Reading a minibinder's interface through its side chains

The starting design is a 66-residue minibinder that lays a helix along its target, an AraC effector-binding domain-containing protein from Bacteroidales, while two strands add further contacts. All structures and binding effects here are computed, and however plausible they look, none has been measured.

The target's sequence is MKINSTEIKNLEQIKTIAISHTGDYSGIGNVFEKLAAWAGANNLWEASPKMAGVYHDDPMNTPVEKLRSEACLEDLSGIEPENGMKRYTISGGKYYVMQVEVTMGEYDEAWKKVYVDINEKGYECDSRDHYELYLSCAGDVQDPNAPWVVELRIPLK

The starting binder's sequence is QELSEKEESMIEIAVKLSFRSRVGDPSLKVVSAEFSVEERDGELYLRIRFYNADGNQVDETVILIR

The predicted pose of the binder on its target:
């Protein structure tokens, strides 16, 4: 993986429509597929809403089958969620933001690195949501080894 | 089939997220994916095909774009 930048930002909240996922965090992609299809059926793709993954549990301390996450699609229209979906607001405020380029197998390393970096710099996390924001592919999107540009967003006190 | 830059960006995200869930599944052994945009009855669909190391298609998903 590659670290492109780190900085502290004051971020706006993100109002979202979300589907909860329980299980291995790699499985969140299947939940995002449902969300993306719903978005297509409601003509939401053309506004290019943000997509984010919220991760509630530390994999080192939680059995894999109990890991909780949220697949989130930014709500730019105020549309009503369907059954199985919910309104979910990702809080704004002060965040440590690390932009990384990761391959599919590097997500765990990236998350460990951002927490190590925060600790080494003497910052303190708060209890708001820890999330990854999906930006772009740095290369051929059909190649599993092409890195994906994401932001790891960690709330700070 | 006239995709905007914003729709193309969403396609990239959808493909990478779909790939993420399948690379982690040892029963599929996915090493690559291909996608196409298809029009059917006035609607646009993103089709993503997943392949193993032998070049065989092992999975597929179709996502309505609009």
């Amino acid at each position: 993986m590659k670290i492109n930048s780190t900085e502290i930002k004051n971020l706006e909240q993100i109002k979202t429509i979300a589907i909860s996922h329980t299980g291995d965090y790699s499985g969140i992609g299947n939940v995002f597929e449902k969300l993306a299809a719903w978005a297509g059926a409601n003509n939401l793709w053309e506004a290019s809403p943000k997509m984010a993954g919220v991760y509630h549990d530390d994999p080192m301390n939680t059995p894999v089958e109990k890991l909780r996450s949220e697949a989130c699609l930014e709500d730019l229209s105020g549309i009503e969620p369907e059954n199985g979906m919910k309104r979910y607001t990702i809080s704004g405020g002060k965040y440590y933001v690390m932009q990384v380029e990761v391959t599919m197998g590097e997500y765990d390393e990236a998350w460990k690195k951002v927490y190590v970096d925060i600790n080494e710099k003497g910052y303190e996390c708060d209890s708001r949501d820890h999330y990854e924001l999906y930006l772009s592919c740095a290369g051929d999107v059909q190649d599993p080894n092409a890195p994906w540009v994401v932001e790891l967003r960690i709330p700070l006190k | 089939q006239e995709l905007s830059e914003k729709e193309e960006s969403m396609i990239e995200i959808a493909v990478k997220l779909s790939f993420r869930s399948r690379v982690g599944d040892p029963s599929l052994k996915v090493v690559s994916a291909e996608f196409s945009v298809e029009e059917r009855d006035g609607e646009l669909y993103l089709r993503i095909r997943f392949y193993n190391a032998d070049g065989n298609q092992v999975d597929e998903t179709v996502i309505l774009i609009r």

Each variant makes replacements in the baseline, the best binder so far.

How does phenylalanine in place of Met10 compare with the starting design? Its predicted affinity falls far short. Methionine rests against the target's Trp45, Ser48 and Pro49, whereas the ring keeps Trp45 but trades the two loop residues for Ala36. A flexible chain seems to fit here better.

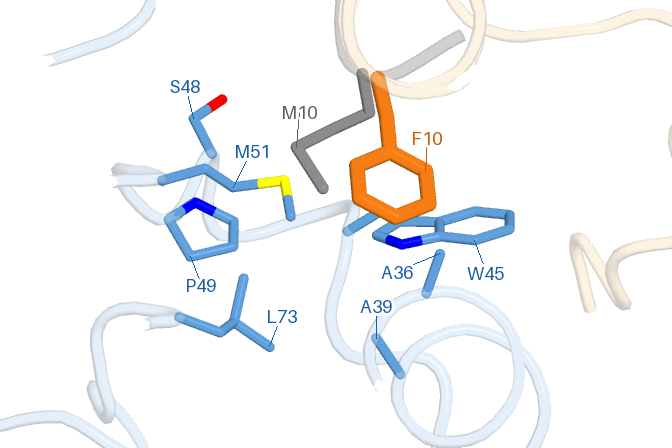
Phenylalanine (orange) in place of Met10 (gray), with target Trp45, Ser48 and Pro49 in blue. Here and below, any dashes link polar atoms that lie close in one sampled model; the description keeps to bonds found in a majority of the models.

Is it fair to say that asparagine in place of Arg20 outperforms the baseline? No, it is predicted to bind far more weakly. Arginine reaches from the helix to form a salt bridge with target Glu132 and hydrogen bonds with Tyr55 and Tyr134. Short, neutral asparagine makes none of these.

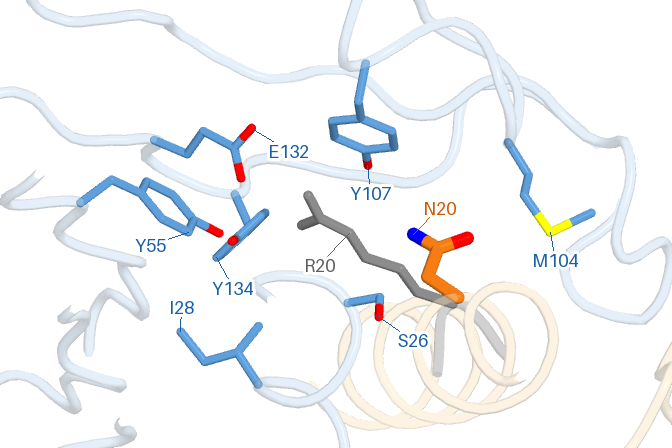
Asparagine in place of Arg20, with target Tyr55, Glu132 and Tyr134.

Does glutamine in place of Lys16 weaken binding? No, predicted binding strengthens, and this becomes the baseline. Lysine hydrogen-bonds to the target backbone at Asp143 and Ala146. Glutamine bonds to target Tyr107 instead and stays against Trp148, suggesting that a neutral amide suits these aromatic surroundings.

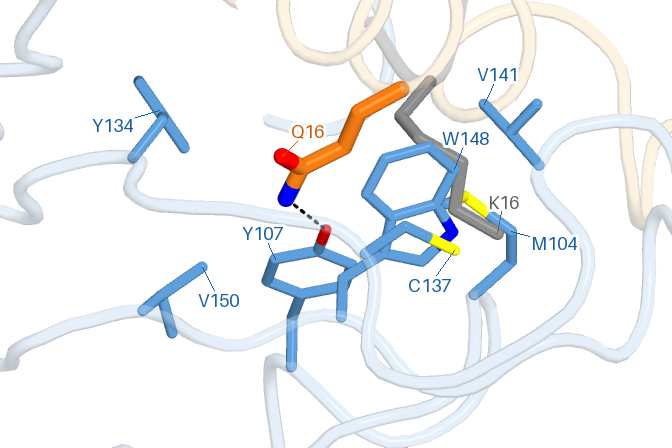
Glutamine in place of Lys16, with target Tyr107 and Trp148.

How should serine in place of Arg66 be rated? The prediction marks it as harmful. Both versions of this terminal residue only graze target Gly40 and Asn43, so their contacts leave the decline unexplained.

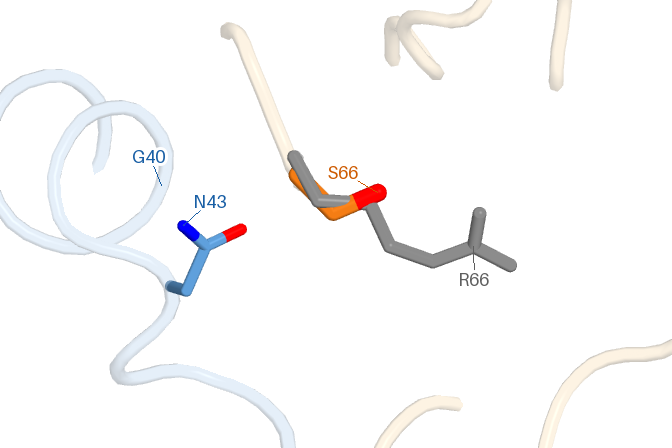
Serine in place of Arg66, with target Gly40 and Asn43.

Would tryptophan in place of Ile65 loosen the binder's grip? Yes, the modelled grip loosens greatly. Either strand residue meets target Trp45, but with tryptophan, binder Glu12 loses its hydrogen bond to the target's Cys137 backbone. The bulkier ring may shift how the helix sits.

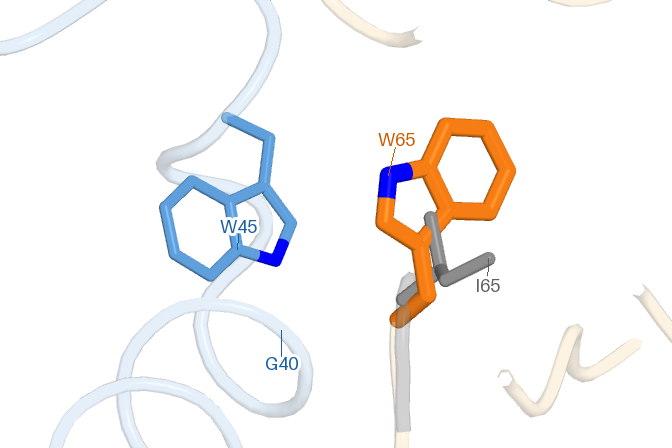
Tryptophan in place of Ile65, with target Gly40 and Trp45.

Is it true that alanine in place of Arg20 strengthens binding? No, computed binding gets weaker. Alanine merely brushes target Met104, giving up the Glu132 salt bridge and both tyrosine hydrogen bonds. Again, reach and charge appear to matter.

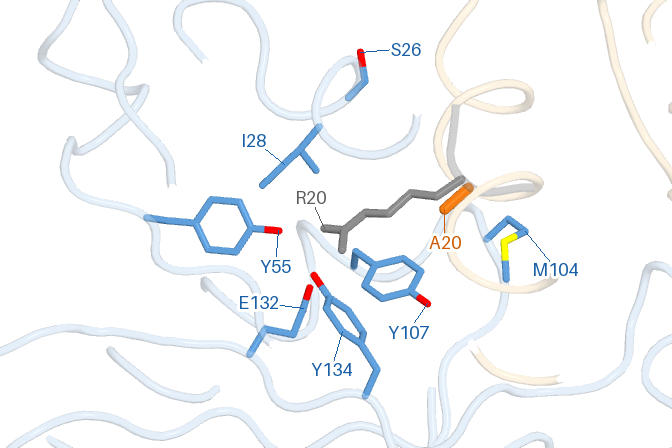
Alanine in place of Arg20, with target Met104 and Glu132.

How does a variant with phenylalanine in place of Glu12 and isoleucine in place of Gln16 compare? It falls far below the baseline in predicted affinity. Both new side chains touch target Trp148, but neither can keep the hydrogen bonds to the target's Cys137 backbone and Tyr107. Their separate costs are unknown.

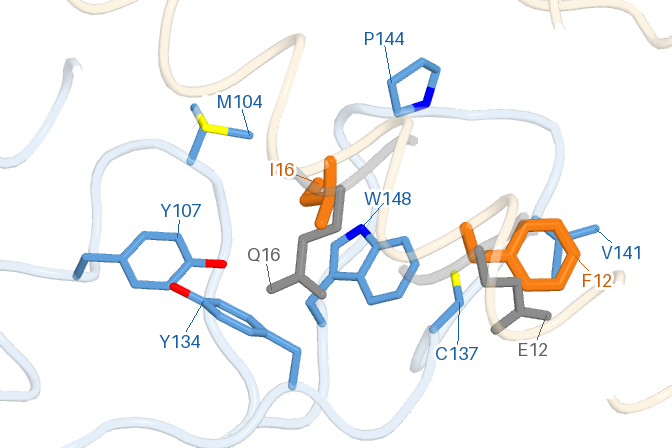
Phenylalanine in place of Glu12 and isoleucine in place of Gln16, with target Tyr107, Cys137 and Trp148.

Can tyrosine in place of Ala33 be said to outperform the baseline? Yes, it is predicted to bind better and is carried forward. Alanine on this strand hardly reaches the target. Tyrosine hydrogen-bonds to the target's Val141 backbone and lies against Pro144 and Trp148, apparently outweighing the loss of two hydrogen bonds from binder Arg20.

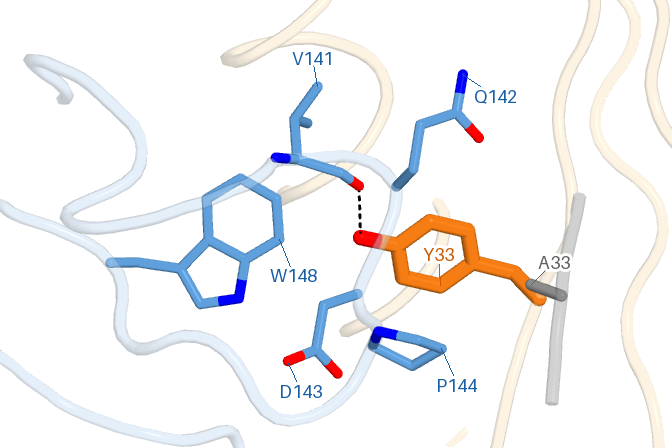
Tyrosine in place of Ala33, with target Val141, Pro144 and Trp148.

Does valine in place of Ile11 weaken binding? No, predicted binding looks unaffected, and the baseline stands. Both side chains only skim target Trp45, so one carbon fewer probably matters little.

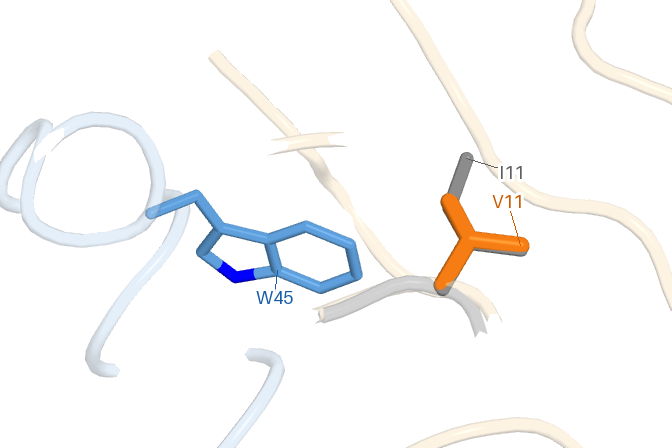
Valine in place of Ile11, with target Trp45.

How do glutamine in place of Glu12 and serine in place of Leu17 rate together? They most likely harm binding, according to the prediction. Glutamine preserves the bond to the target's Cys137 backbone. Leucine touches target Phe32 and Tyr134, while serine reaches only Phe32. Poorer hydrophobic packing is a plausible cause, though neither replacement is tested alone.

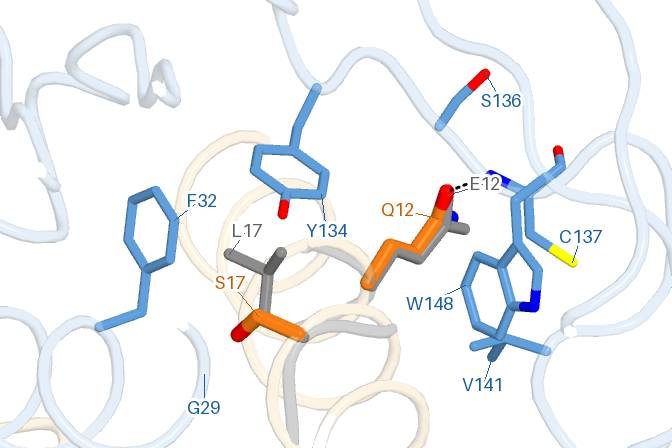
Glutamine in place of Glu12 and serine in place of Leu17, with target Phe32, Tyr134 and Cys137.

Would the binder lose grip with glutamine in place of Phe19 and glutamate in place of Arg20? Yes, a large loss is expected. In the baseline, Phe19 lies against target Met104 and Pro144, and Arg20 pairs with target Glu132. Glutamate might repel that partner, but the variant cannot be placed reliably, so its contacts are unknown.

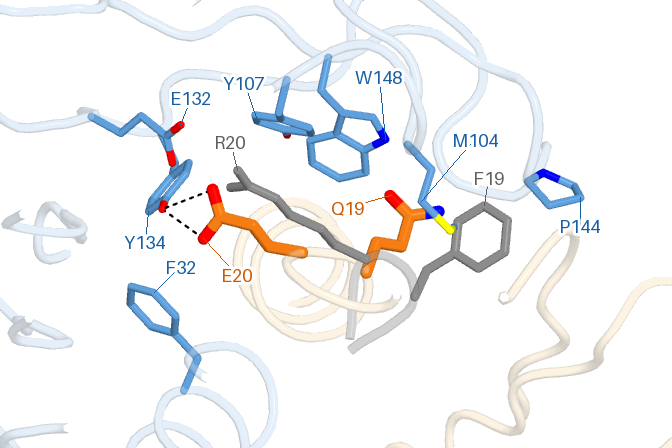
Glutamine in place of Phe19 and glutamate in place of Arg20, with target Met104, Glu132 and Pro144.

Is it true that arginine in place of Ser32 strengthens binding? No, computed binding is essentially unchanged, so serine stays. Both rest against target Pro144, and the added charge finds no partner.

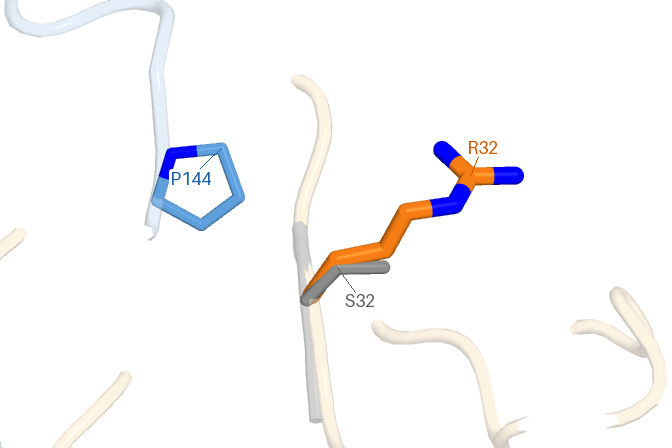
Arginine in place of Ser32, with target Pro144.

Where does phenylalanine in place of Gln16 stand against the baseline? Its predicted affinity falls short. The ring touches target Met104, Tyr107, Tyr134 and Trp148, but the hydrogen bond to Tyr107 disappears, as does binder Glu12's bond to the target backbone. Extra packing apparently does not repay those losses.

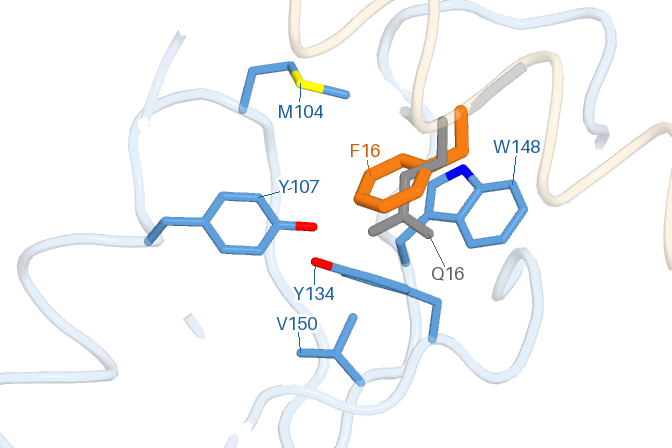
Phenylalanine in place of Gln16, with target Tyr107, Tyr134 and Trp148.

Is it fair to say that isoleucine in place of Val23 beats the baseline? No, predicted binding is on par, and valine remains. Each contacts target Met104, and the larger side chain reaches nothing new.

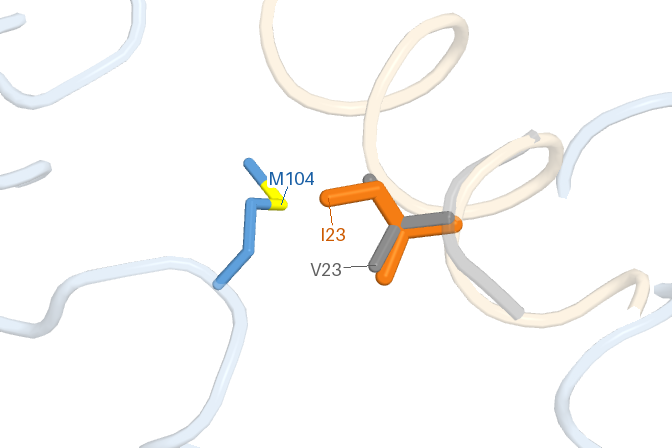
Isoleucine in place of Val23, with target Met104.

Does lysine in place of Arg66 weaken binding? No, modelled binding holds about level, and arginine is kept. Lysine likewise only grazes target Gly40 and Asn43. Since serine fares worse, length or positive charge may help at this end.

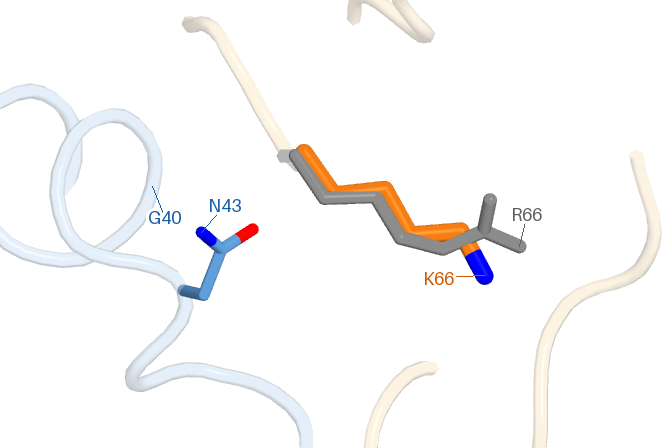
Lysine in place of Arg66, with target Gly40 and Asn43.

How does glutamine in place of Arg22 rate? It is predicted to be very harmful. Arginine forms a salt bridge with target Glu33, which neutral glutamine scarcely contacts. Hydrogen bonds gained elsewhere do not seem to make up for the lost charge pair.

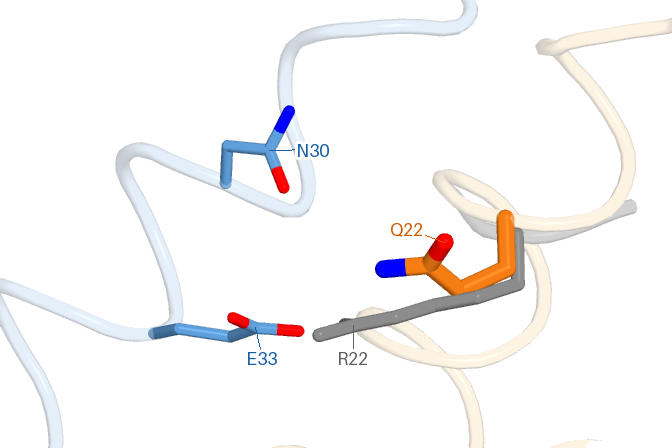
Glutamine in place of Arg22, with target Asn30 and Glu33.

Would methionine in place of Ala14 and alanine in place of Ser21 loosen the grip? No, the predicted grip tightens, and both enter the baseline. Where Ala14 only brushes target Trp45, methionine nestles among Phe32, Glu33, Ala36, Trp45 and Met51. Binder Ala21 stays against target Gly29 but lacks serine's hydrogen bond to Asn30. Filling a largely hydrophobic pocket may explain the gain, although only the pair can be credited.

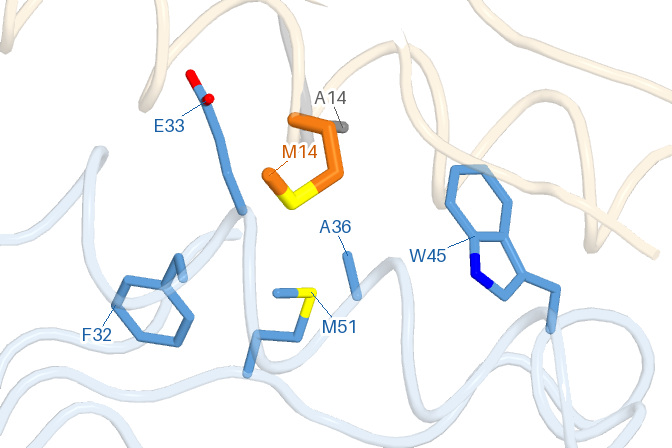
Methionine in place of Ala14, with target Phe32, Trp45 and Met51.

Is it true that arginine in place of Lys6 with lysine in place of Arg20 strengthens binding? No, predicted binding is essentially unchanged, and neither is kept. Arg6 adds a hydrogen bond to the target's Glu46 backbone. Lys20 loses the bond to target Tyr55 but preserves the Glu132 salt bridge, consistent with charge being the main need there.

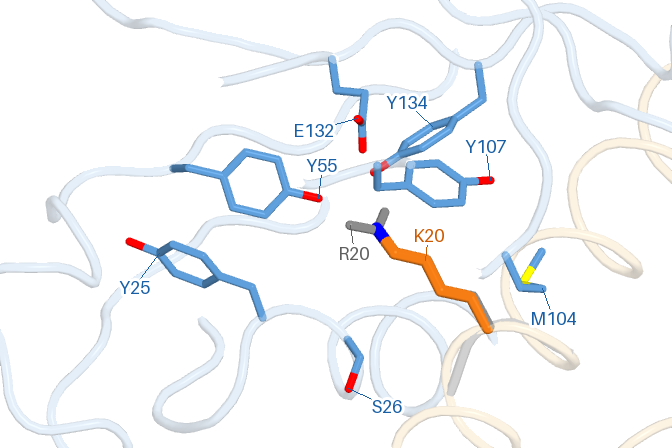
Lysine in place of Arg20, with target Tyr55 and Glu132.

The best design overall carries Met14, Gln16, Ala21 and Tyr33. It is predicted to bind far better than the start, with a confidently modelled interface.

Its sequence is QELSEKEESMIEIMVQLSFRARVGDPSLKVVSYEFSVEERDGELYLRIRFYNADGNQVDETVILIR

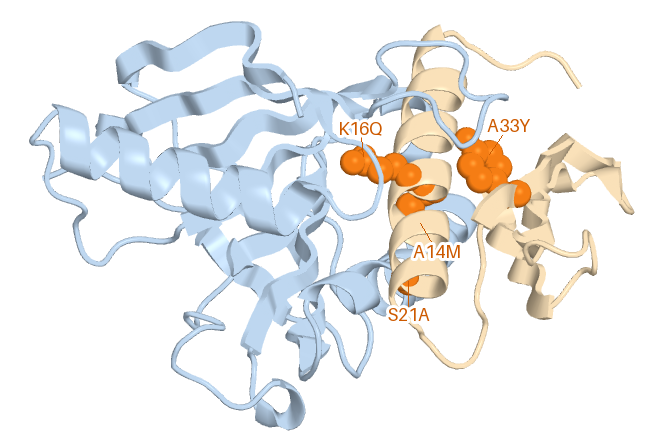
The whole final complex, with the target pale blue, the binder pale orange and side chains that differ from the start as orange spheres.

The predictions favor a binder helix with long, positive side chains at positions 20 and 22, facing target Glu132 and Glu33. They favor hydrogen-bonding groups at binder positions 12 and 16, flexible methionine at 10, and tyrosine at strand position 33 to reach the target loop around Val141. Paired replacements also support leucine at 17 and methionine at 14 together with alanine at 21, while positions 11, 23 and 32 tolerate the changes tried. The predictions argue against bulky rings at 10, 16 and 65, against short or acidic residues at 20, and against giving up the positive side chain at 22 or 66.